Mutating a minibinder against a putative Halobacillus acetyltransferase

Target, a putative acetyltransferase from Halobacillus: MVWSIERLQNEDLSHVVRMVKTSILNISPRFYTQEQLIAWAEGVKNHPHFHERFLNAYALVAKDTSNNIIGFASLVGPHIDFLYVASERQGEGVATQMLYLLEEQAMKEGVKVLTTEASAVARPFFQKREYAIKKEQVKWIRGISIKNVQMFKKVHK

Starting minibinder, 66 residues: MTREEAFRIMDENPELKEEALAEVREFLPDYDEDDEDDQQQLRYGFVYFMFRYAPGPAYAEYSQPI

Structure prediction before any mutation:
Amino acid sequence: MVWSIERLQNEDLSHVVRMVKTSILNISPRFYTQEQLIAWAEGVKNHPHFHERFLNAYALVAKDTSNNIIGFASLVGPHIDFLYVASERQGEGVATQMLYLLEEQAMKEGVKVLTTEASAVARPFFQKREYAIKKEQVKWIRGISIKNVQMFKKVHK
Amino acid sequence: MTREEAFRIMDENPELKEEALAEVREFLPDYDEDDEDDQQQLRYGFVYFMFRYAPGPAYAEYSQPI
């Protein structure tokens, strides 16, 4: 394997934020306008409170053989909070493996229903893995509206 | 906020617990207060519920993009 998955450590945080922001800004314009992508990426900041968001979660990083961060995922209770893969490393099964680990952790904790809020980009990925649509919604970030979808999956031990 | 702190807040605040339970019932309409797995669903759902309400300037201001 040319990558591995580990628990998030403090020294990873700035690199995770950078990878996530870059991944957002590389999203195809067929999904979101440039203004929407900029607003979304600005919401992912290297800020102490954002730091707390990850350290109090079940958070994973994927790293290549050179120790570069190529993926990030986090679970807060029953909610998949983040699931990102570096643009140049998509299609290698990284997101699939991270999602599997988040689901396994949730089931160990007694969770029966996983939830997430999927972007237009991520929606097909989750649907293929048996997540169902609950409802479409609009999020407002710094005066810019961004549509996403509430999704859920019932899991069983 | 830790999971243990969130669990304590839920136990001490019945109105917040009921709000979180209403969200759980959207996905588990047959929620059974005597079912241990349903209880865990509520407790861990409350962790995320508080994440959106968490005191401090950051949590209330950030949308969750994917």
């Amino acid at each position: 394997m040319v990558w591995s998955i580990e628990r998030l450590q403090n020294e990873d945080l700035s690199h995770v934020v950078r990878m996530v922001k870059t991944s957002i800004l590389n999203i195809s314009p067929r999904f979101y306008t440039q203004e929407q992508l900029i607003a979304w990426a600005e919401g992912v900041k290297n800020h102490p409170h954002f730091h707390e968001r990850f350290l109090n979660a079940y958070a994973l990083v994927a790293k290549d053989t050179s120790n570069n961060i190529i993926g990030f995922a986090s679970l807060v209770g029953p909610h998949i909070d983040f699931l990102y893969v570096a643009s140049e490393r998509q299609g290698e099964g990284v997101a699939t493996q991270m999602l599997y680990l988040l689901e396994e952790q949730a089931m160990k904790e007694g969770v029966k229903v996983l939830t997430t809020e999927a972007s237009a980009v991520a929606r097909p990925f989750f649907q293929k893995r048996e997540y169902a649509i609950k409802k479409e919604q609009v999020k407002w970030i710094r005066g810019i509206s961004i549509k996403n979808v509430q999704m859920f999956k019932k899991v069983h031990k | 906020m830790t999971r243990e702190e969130a669990f304590r807040i839920m136990d001490e605040n019945p109105e917040l617990k009921e709000e979180a339970l209403a969200e759980v019932r959207e996905f588990l309409p047959d929620y059974d207060e005597d079912d241990e797995d349903d209880q865990q669903q509520l407790r861990y759902g409350f962790v995320y519920f508080m994440f959106r309400y968490a005191p401090g300037p950051a949590y209330a201001e950030y949308s969750q993009p994917i």

The site centred on target strands and loops spanning V76 to H79 and G110 to T115, with helical R53 and E109 alongside. The binder laid its third helix across this surface, supported by F27 from helix 2, while its C-terminal tail reached target H49, W40 and A122. All structures and outcomes here were computed, with each verdict resting on a predicted interface score and none on an experiment. Each mutant was made from, and compared with, the reference, meaning the best design up to that point.

1. Y44L was far superior to the starting design by the score and became the reference. In helix 3, leucine packed against the same target residues as tyrosine had: G77, E109 and V111. The binder shifted, suggesting that a smaller aliphatic side chain let the helix settle better against a surface where glycine leaves the backbone exposed.

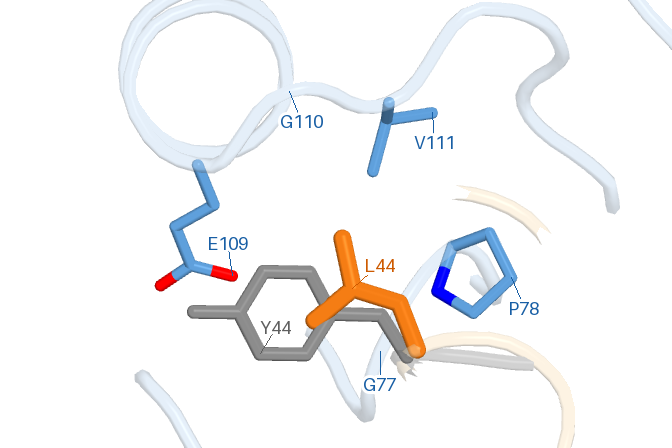
Y44L, with the old side chain gray, the new one orange, and target G77, P78, E109, G110 and V111 blue. These views use one predicted model apiece and draw its polar contacts as dashes; the text goes by what most predictions agree on, which may be fewer bonds.

2. Q41L/A58D scored as far inferior. Q41, in helix 3, had hydrogen-bonded to the backbone of target K112 and V113. Leucine's side chain cannot do that, and it rested on target V111 in a shifted pose. In the tail, D58 only grazed target R142. The lost hydrogen bonds were the likelier cause, though neither mutation was tested alone.

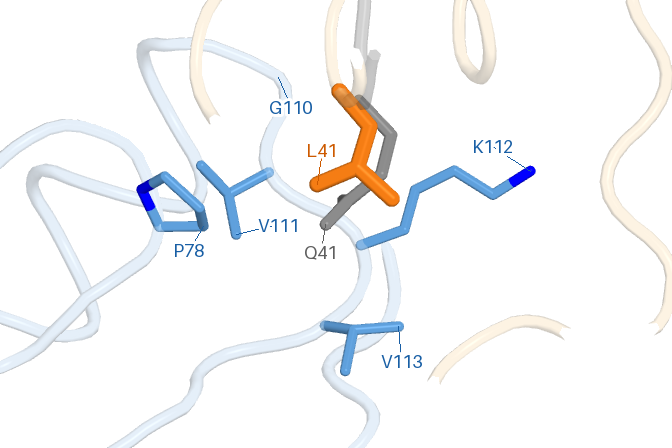
Q41L beside target P78, V111, K112 and V113.

3. Y48I/I66N was also far inferior by the score. In helix 3, isoleucine preserved the packing of Y48 against target V76 and H79 but lacked its hydrogen bond to H79. The binder's last residue lost faint contacts with target Q90 and F125, the pose moved, and binder L44 left target V111. These effects could not be separated.

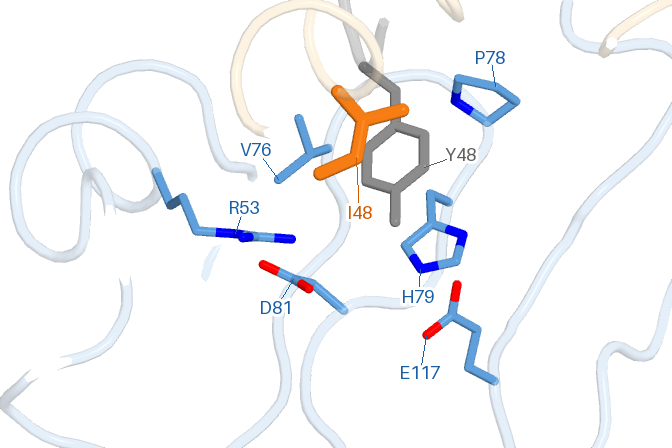
Y48I near target R53, V76, H79 and E117.

4. L44F gave a far inferior score. Phenylalanine still met target G77 and E109, but lost V111 as the binder moved. With both tyrosine and phenylalanine trailing leucine, this spot appeared poorly shaped for an aromatic ring.

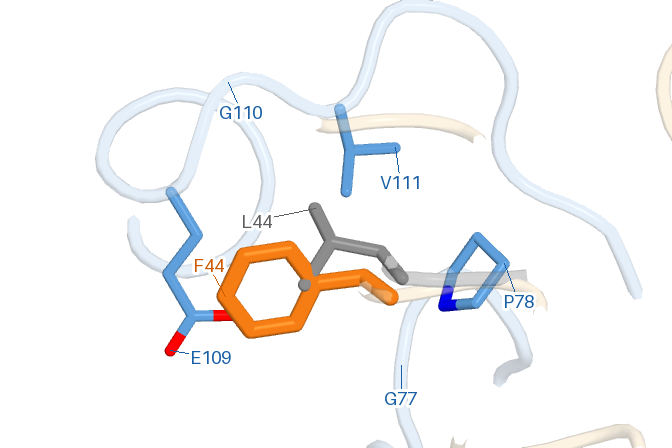
L44F with target G77, E109 and V111.

5. Y62I scored level with the reference and was not kept. The tail tyrosine had lain against target W40, Y84 and S119, with a backbone hydrogen bond to Y84. Isoleucine merely brushed that area, so those contacts apparently counted for little.

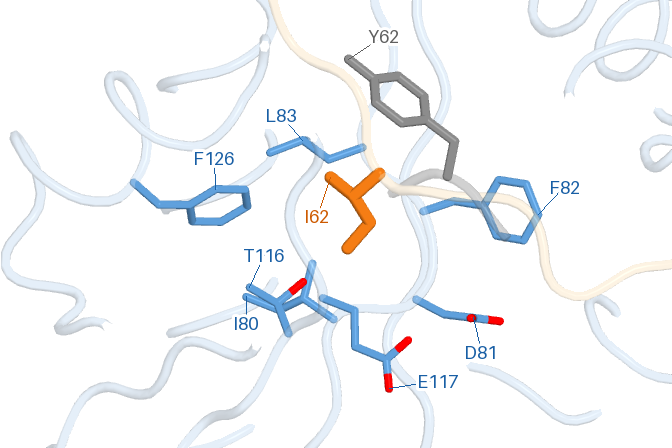
Y62I near target D81, F82, L83 and E117.

6. G45S/A60E was superior by the score, and both mutations were carried forward. Serine in helix 3 skimmed target P78 as glycine had, while tail position 60 gave up a faint contact with target F82. The pose shifted, but the contacts did not explain the gain. Replacing a flexible glycine may have steadied the helix.

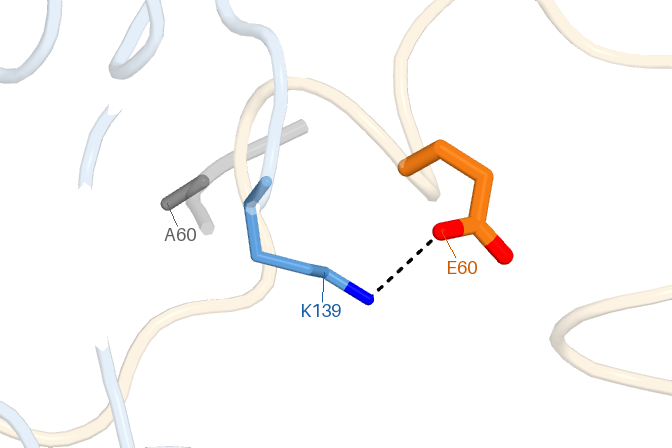
A60E near target K139, with the old binder laid onto the new pose.

7. Q41D/P65V proved far inferior by the score. The shorter aspartate kept a hydrogen bond to the target backbone at K112 but not at V113. In the tail, valine traded proline's packing on target E117 for glancing contacts. As in mutant 2, the drop plausibly reflected a need for glutamine's reach and its amide, which both donates and accepts hydrogen bonds.

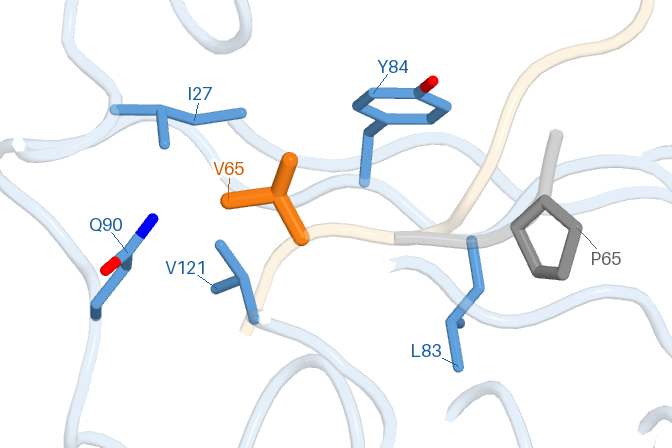
P65V near target L83, Y84 and Q90, with the old binder overlaid on the new pose.

8. S45G/P65F left the score about unchanged, and the reference stood. F65 packed broadly, including on target W40, E117, I146 and N148, and made a backbone hydrogen bond to target Y84. Binder position 45 still just touched target P78. Either the richer tail contacts added little, or restoring glycine offset them.

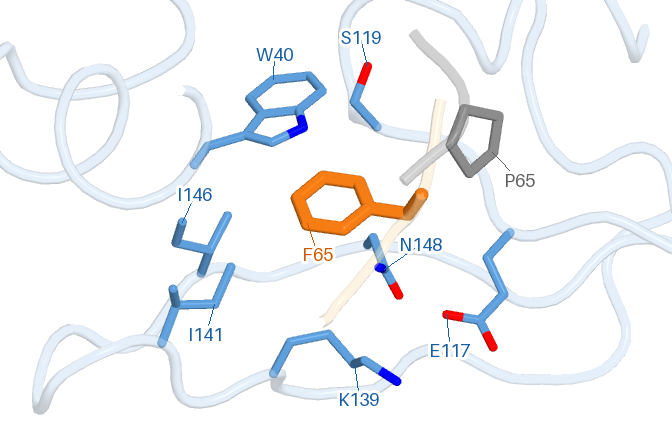
P65F among target W40, E117, S119, K139, I146 and N148.

9. With Q41Y/L44F, the score was far inferior. Y41 lay against target V111, K112 and V113 without glutamine's backbone hydrogen bonds, and F44 retained only target E109. Since L44F had been very costly alone, this mutant could not show how much Y41 contributed.

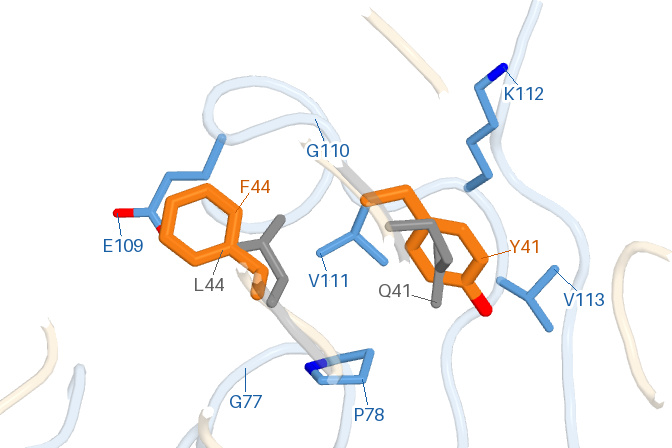
Q41Y/L44F facing target G77, P78 and E109 through V113.

10. E26W/Y59D was comparable to the reference by the score and was set aside. In helix 2, tryptophan replaced a backbone hydrogen bond to target K134 with packing on K134 and F152. Tail position 59 lost target R53 and scarcely reached R142. The changes may have been individually minor or may have cancelled.

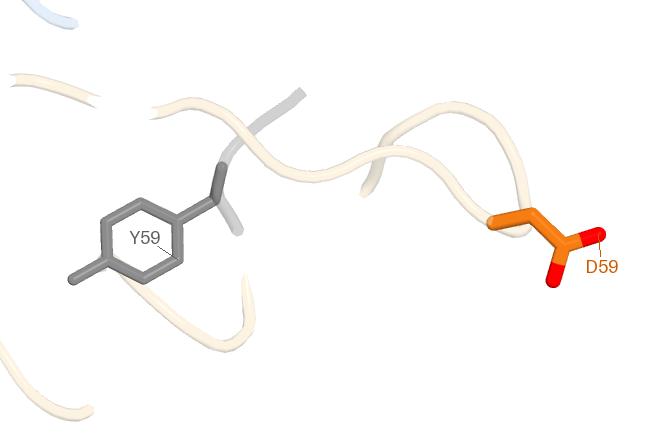
Y59D, with the old binder placed on the new pose and no target residue close enough to draw.

11. L28V/D38L was inferior by the score. The shorter valine, in the loop after helix 2, nearly lost touch with target V113, and leucine in helix 3 removed the salt bridge from D38 to target K112. Either loss could have loosened the hold on this strand.

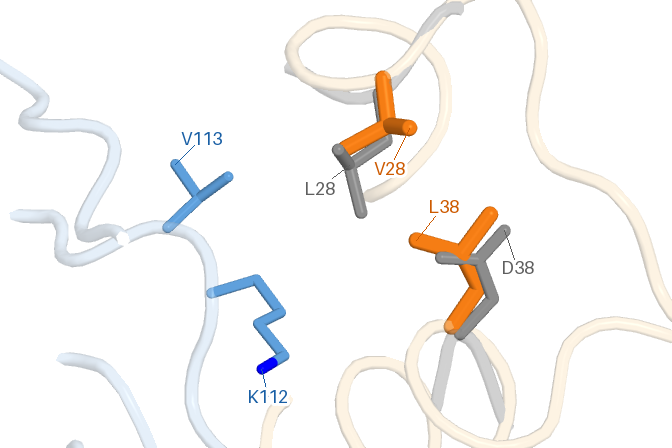
L28V/D38L beside target K112 and V113.

12. F51M/A58D earned a superior score and became the reference. In helix 3, methionine packed on target R53 and V76 as phenylalanine had, while position 58 had no stable contact before or after. Binder M1 gained a backbone hydrogen bond to target N56, and binder S45 settled against target P78. Flexible methionine may have fitted better, but its effect was not isolated. The tolerance of A58D here pointed further toward Q41L as the problem in mutant 2.

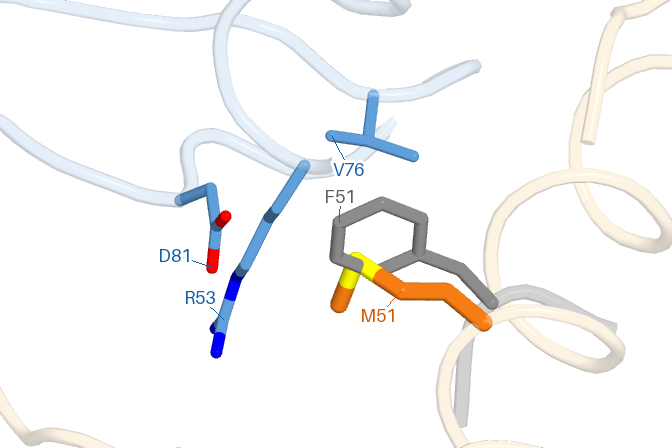
F51M with target R53, V76 and D81.

13. L44P was far inferior by the score. Proline kept target G77 and V111 but lost E109, and binder Q40 lost its hydrogen bond to that residue's backbone. Proline lacks the amide hydrogen that normally bonds to the preceding helical turn, so it probably distorted helix 3.

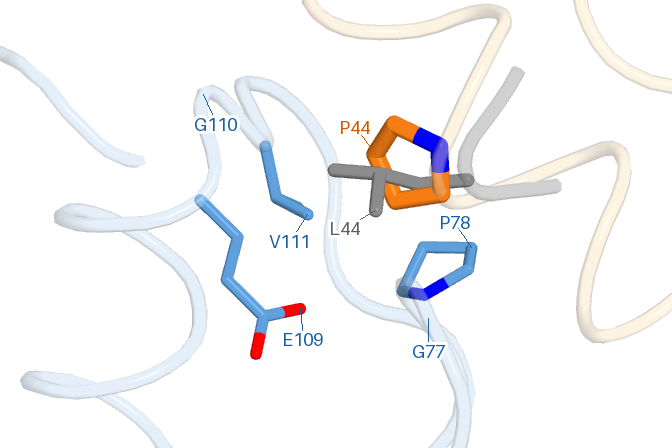
L44P against target G77, E109 and V111.

14. Y48E came out inferior by the score. Glutamate remained against target V76 and H79 but made no hydrogen bond to H79. This single mutation suggested that tyrosine's hydrogen bond, its ring, or both were useful.

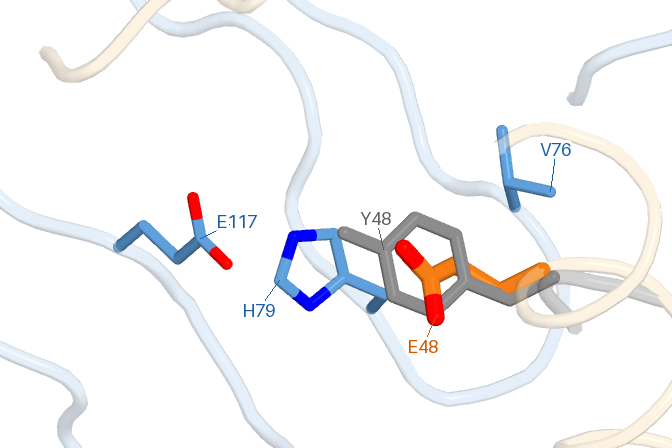
Y48E with target V76, H79 and E117.

15. Y48R/E60M likewise scored as inferior. Arginine kept the packing and the hydrogen bond to target H79, even adding a salt bridge to target E117, while binder position 60 stayed clear of the interface. However, binder L44 and S45 lost target V111 and P78, respectively. A hydrogen bond alone seemed insufficient, and tyrosine's shape may have mattered too, although E60M could have contributed.

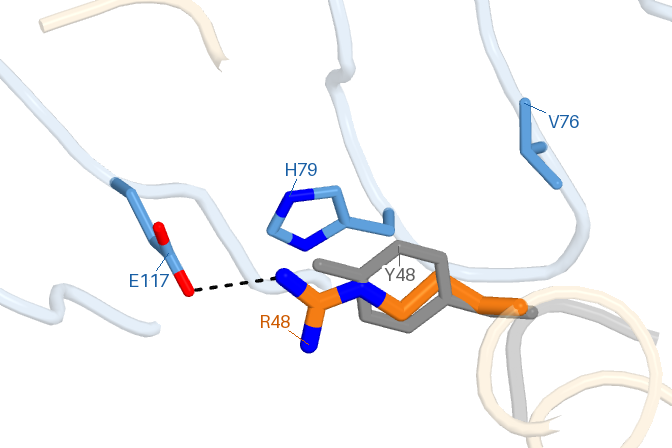
Y48R beside target V76, H79 and E117.

16. Y53R/Q64H made no clear difference to the score and was dropped. Binder position 53, in helix 3, had no lasting target contact in either form. In the tail, H64 exchanged packing on target G43 for light touches on W40, D81, Y84 and E117, a rearrangement consistent with a loosely placed segment.

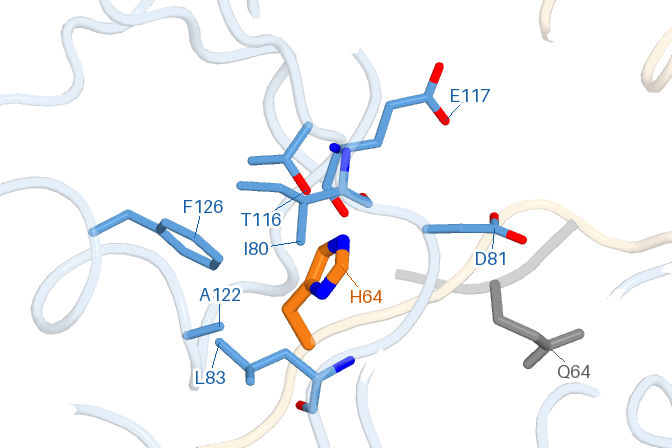
Q64H near target D81, L83 and E117, with the old binder laid onto the new pose.

17. S63V scored on a par with the reference, which was retained. The tail serine had grazed target R53, and valine instead grazed W40, Y84, S119 and N148. Neither packed firmly, which may explain the indifference.

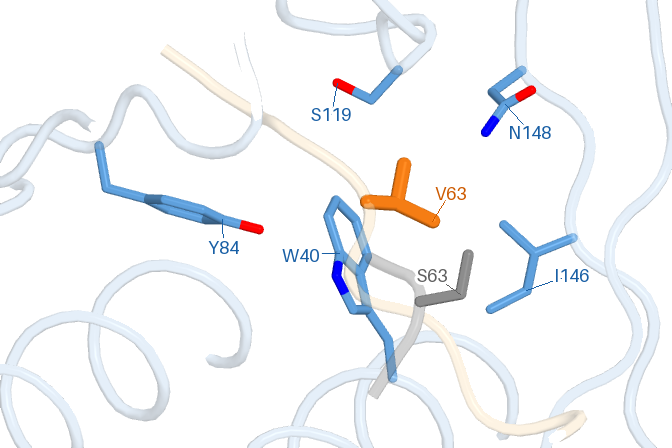
S63V near target W40, Y84, S119 and N148, with the old binder overlaid on the new pose.

18. Y62E was roughly equivalent by the score and was not adopted. In this reference, Y62 packed on target H49 and F50 and made a backbone hydrogen bond to target R53, all of which glutamate lost. These partners differed from those in mutant 5, another sign that the tail had no settled position.

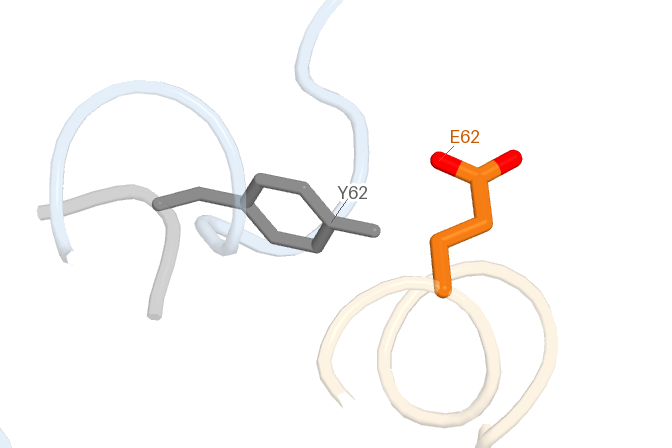
Y62E, with the old binder placed on the new pose and no target residue near enough to show.

19. P55L/Y62F about tied with the reference by the score and did not replace it. Just beyond helix 3, leucine packed on target H49 and R53, where proline had only brushed H49. Binder F62 moved to target G43 and K45. Once more, new tail contacts brought no evident benefit.

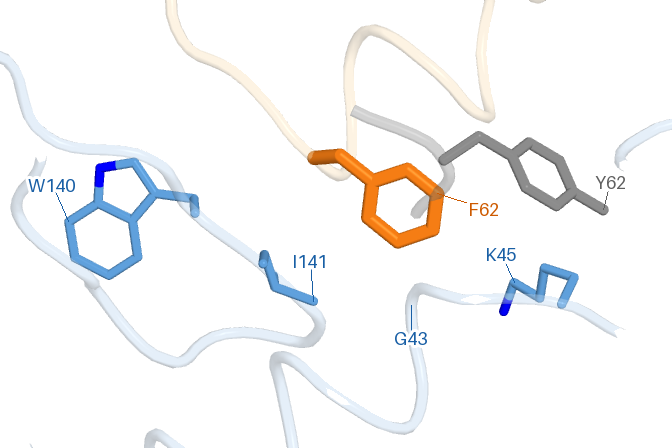
Y62F near target G43, K45, W140 and I141, with the old binder laid onto the new pose.

The best design was mutant 12, which carried Y44L/G45S/F51M/A58D/A60E. It was far superior to the start by the score, and its interface was predicted with confidence.

Final sequence: MTREEAFRIMDENPELKEEALAEVREFLPDYDEDDEDDQQQLRLSFVYFMMRYAPGPDYEEYSQPI

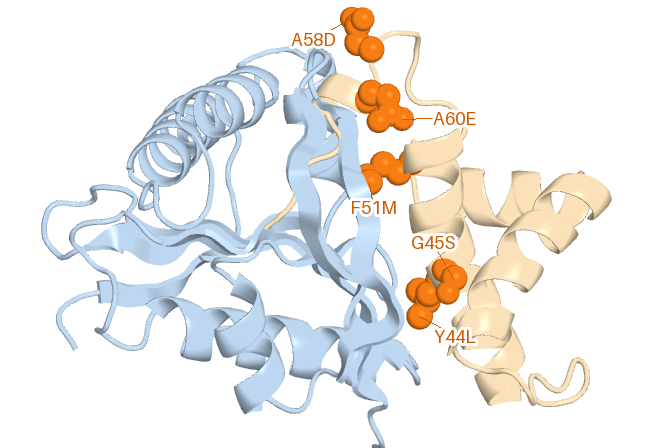
The final complex, with the target pale blue, the binder pale orange and the side chains that differ from the start as orange spheres.

The predictions favored a binder anchored through helix 3. At position 44 they preferred leucine against target G77, E109 and V111, and strongly disfavored tyrosine, phenylalanine and proline. At 48 they preferred tyrosine, which combined packing on target V76 and H79 with a hydrogen bond to H79. At 41 they favored glutamine, bonded to the target backbone at K112 and V113, although its replacements were only tested alongside other mutations.

Around this core, paired mutations supported keeping leucine at 28 for target V113 and an acidic residue at 38 for target K112, with serine at 45 beside target P78 and methionine at 51 over target R53 and V76. Binder R3, F27 and Q40 also contacted the target but were never varied. The predictions gave little reason to pursue extra contacts from tail positions 62 to 65, or to trade the central hydrogen bonds for hydrophobic bulk.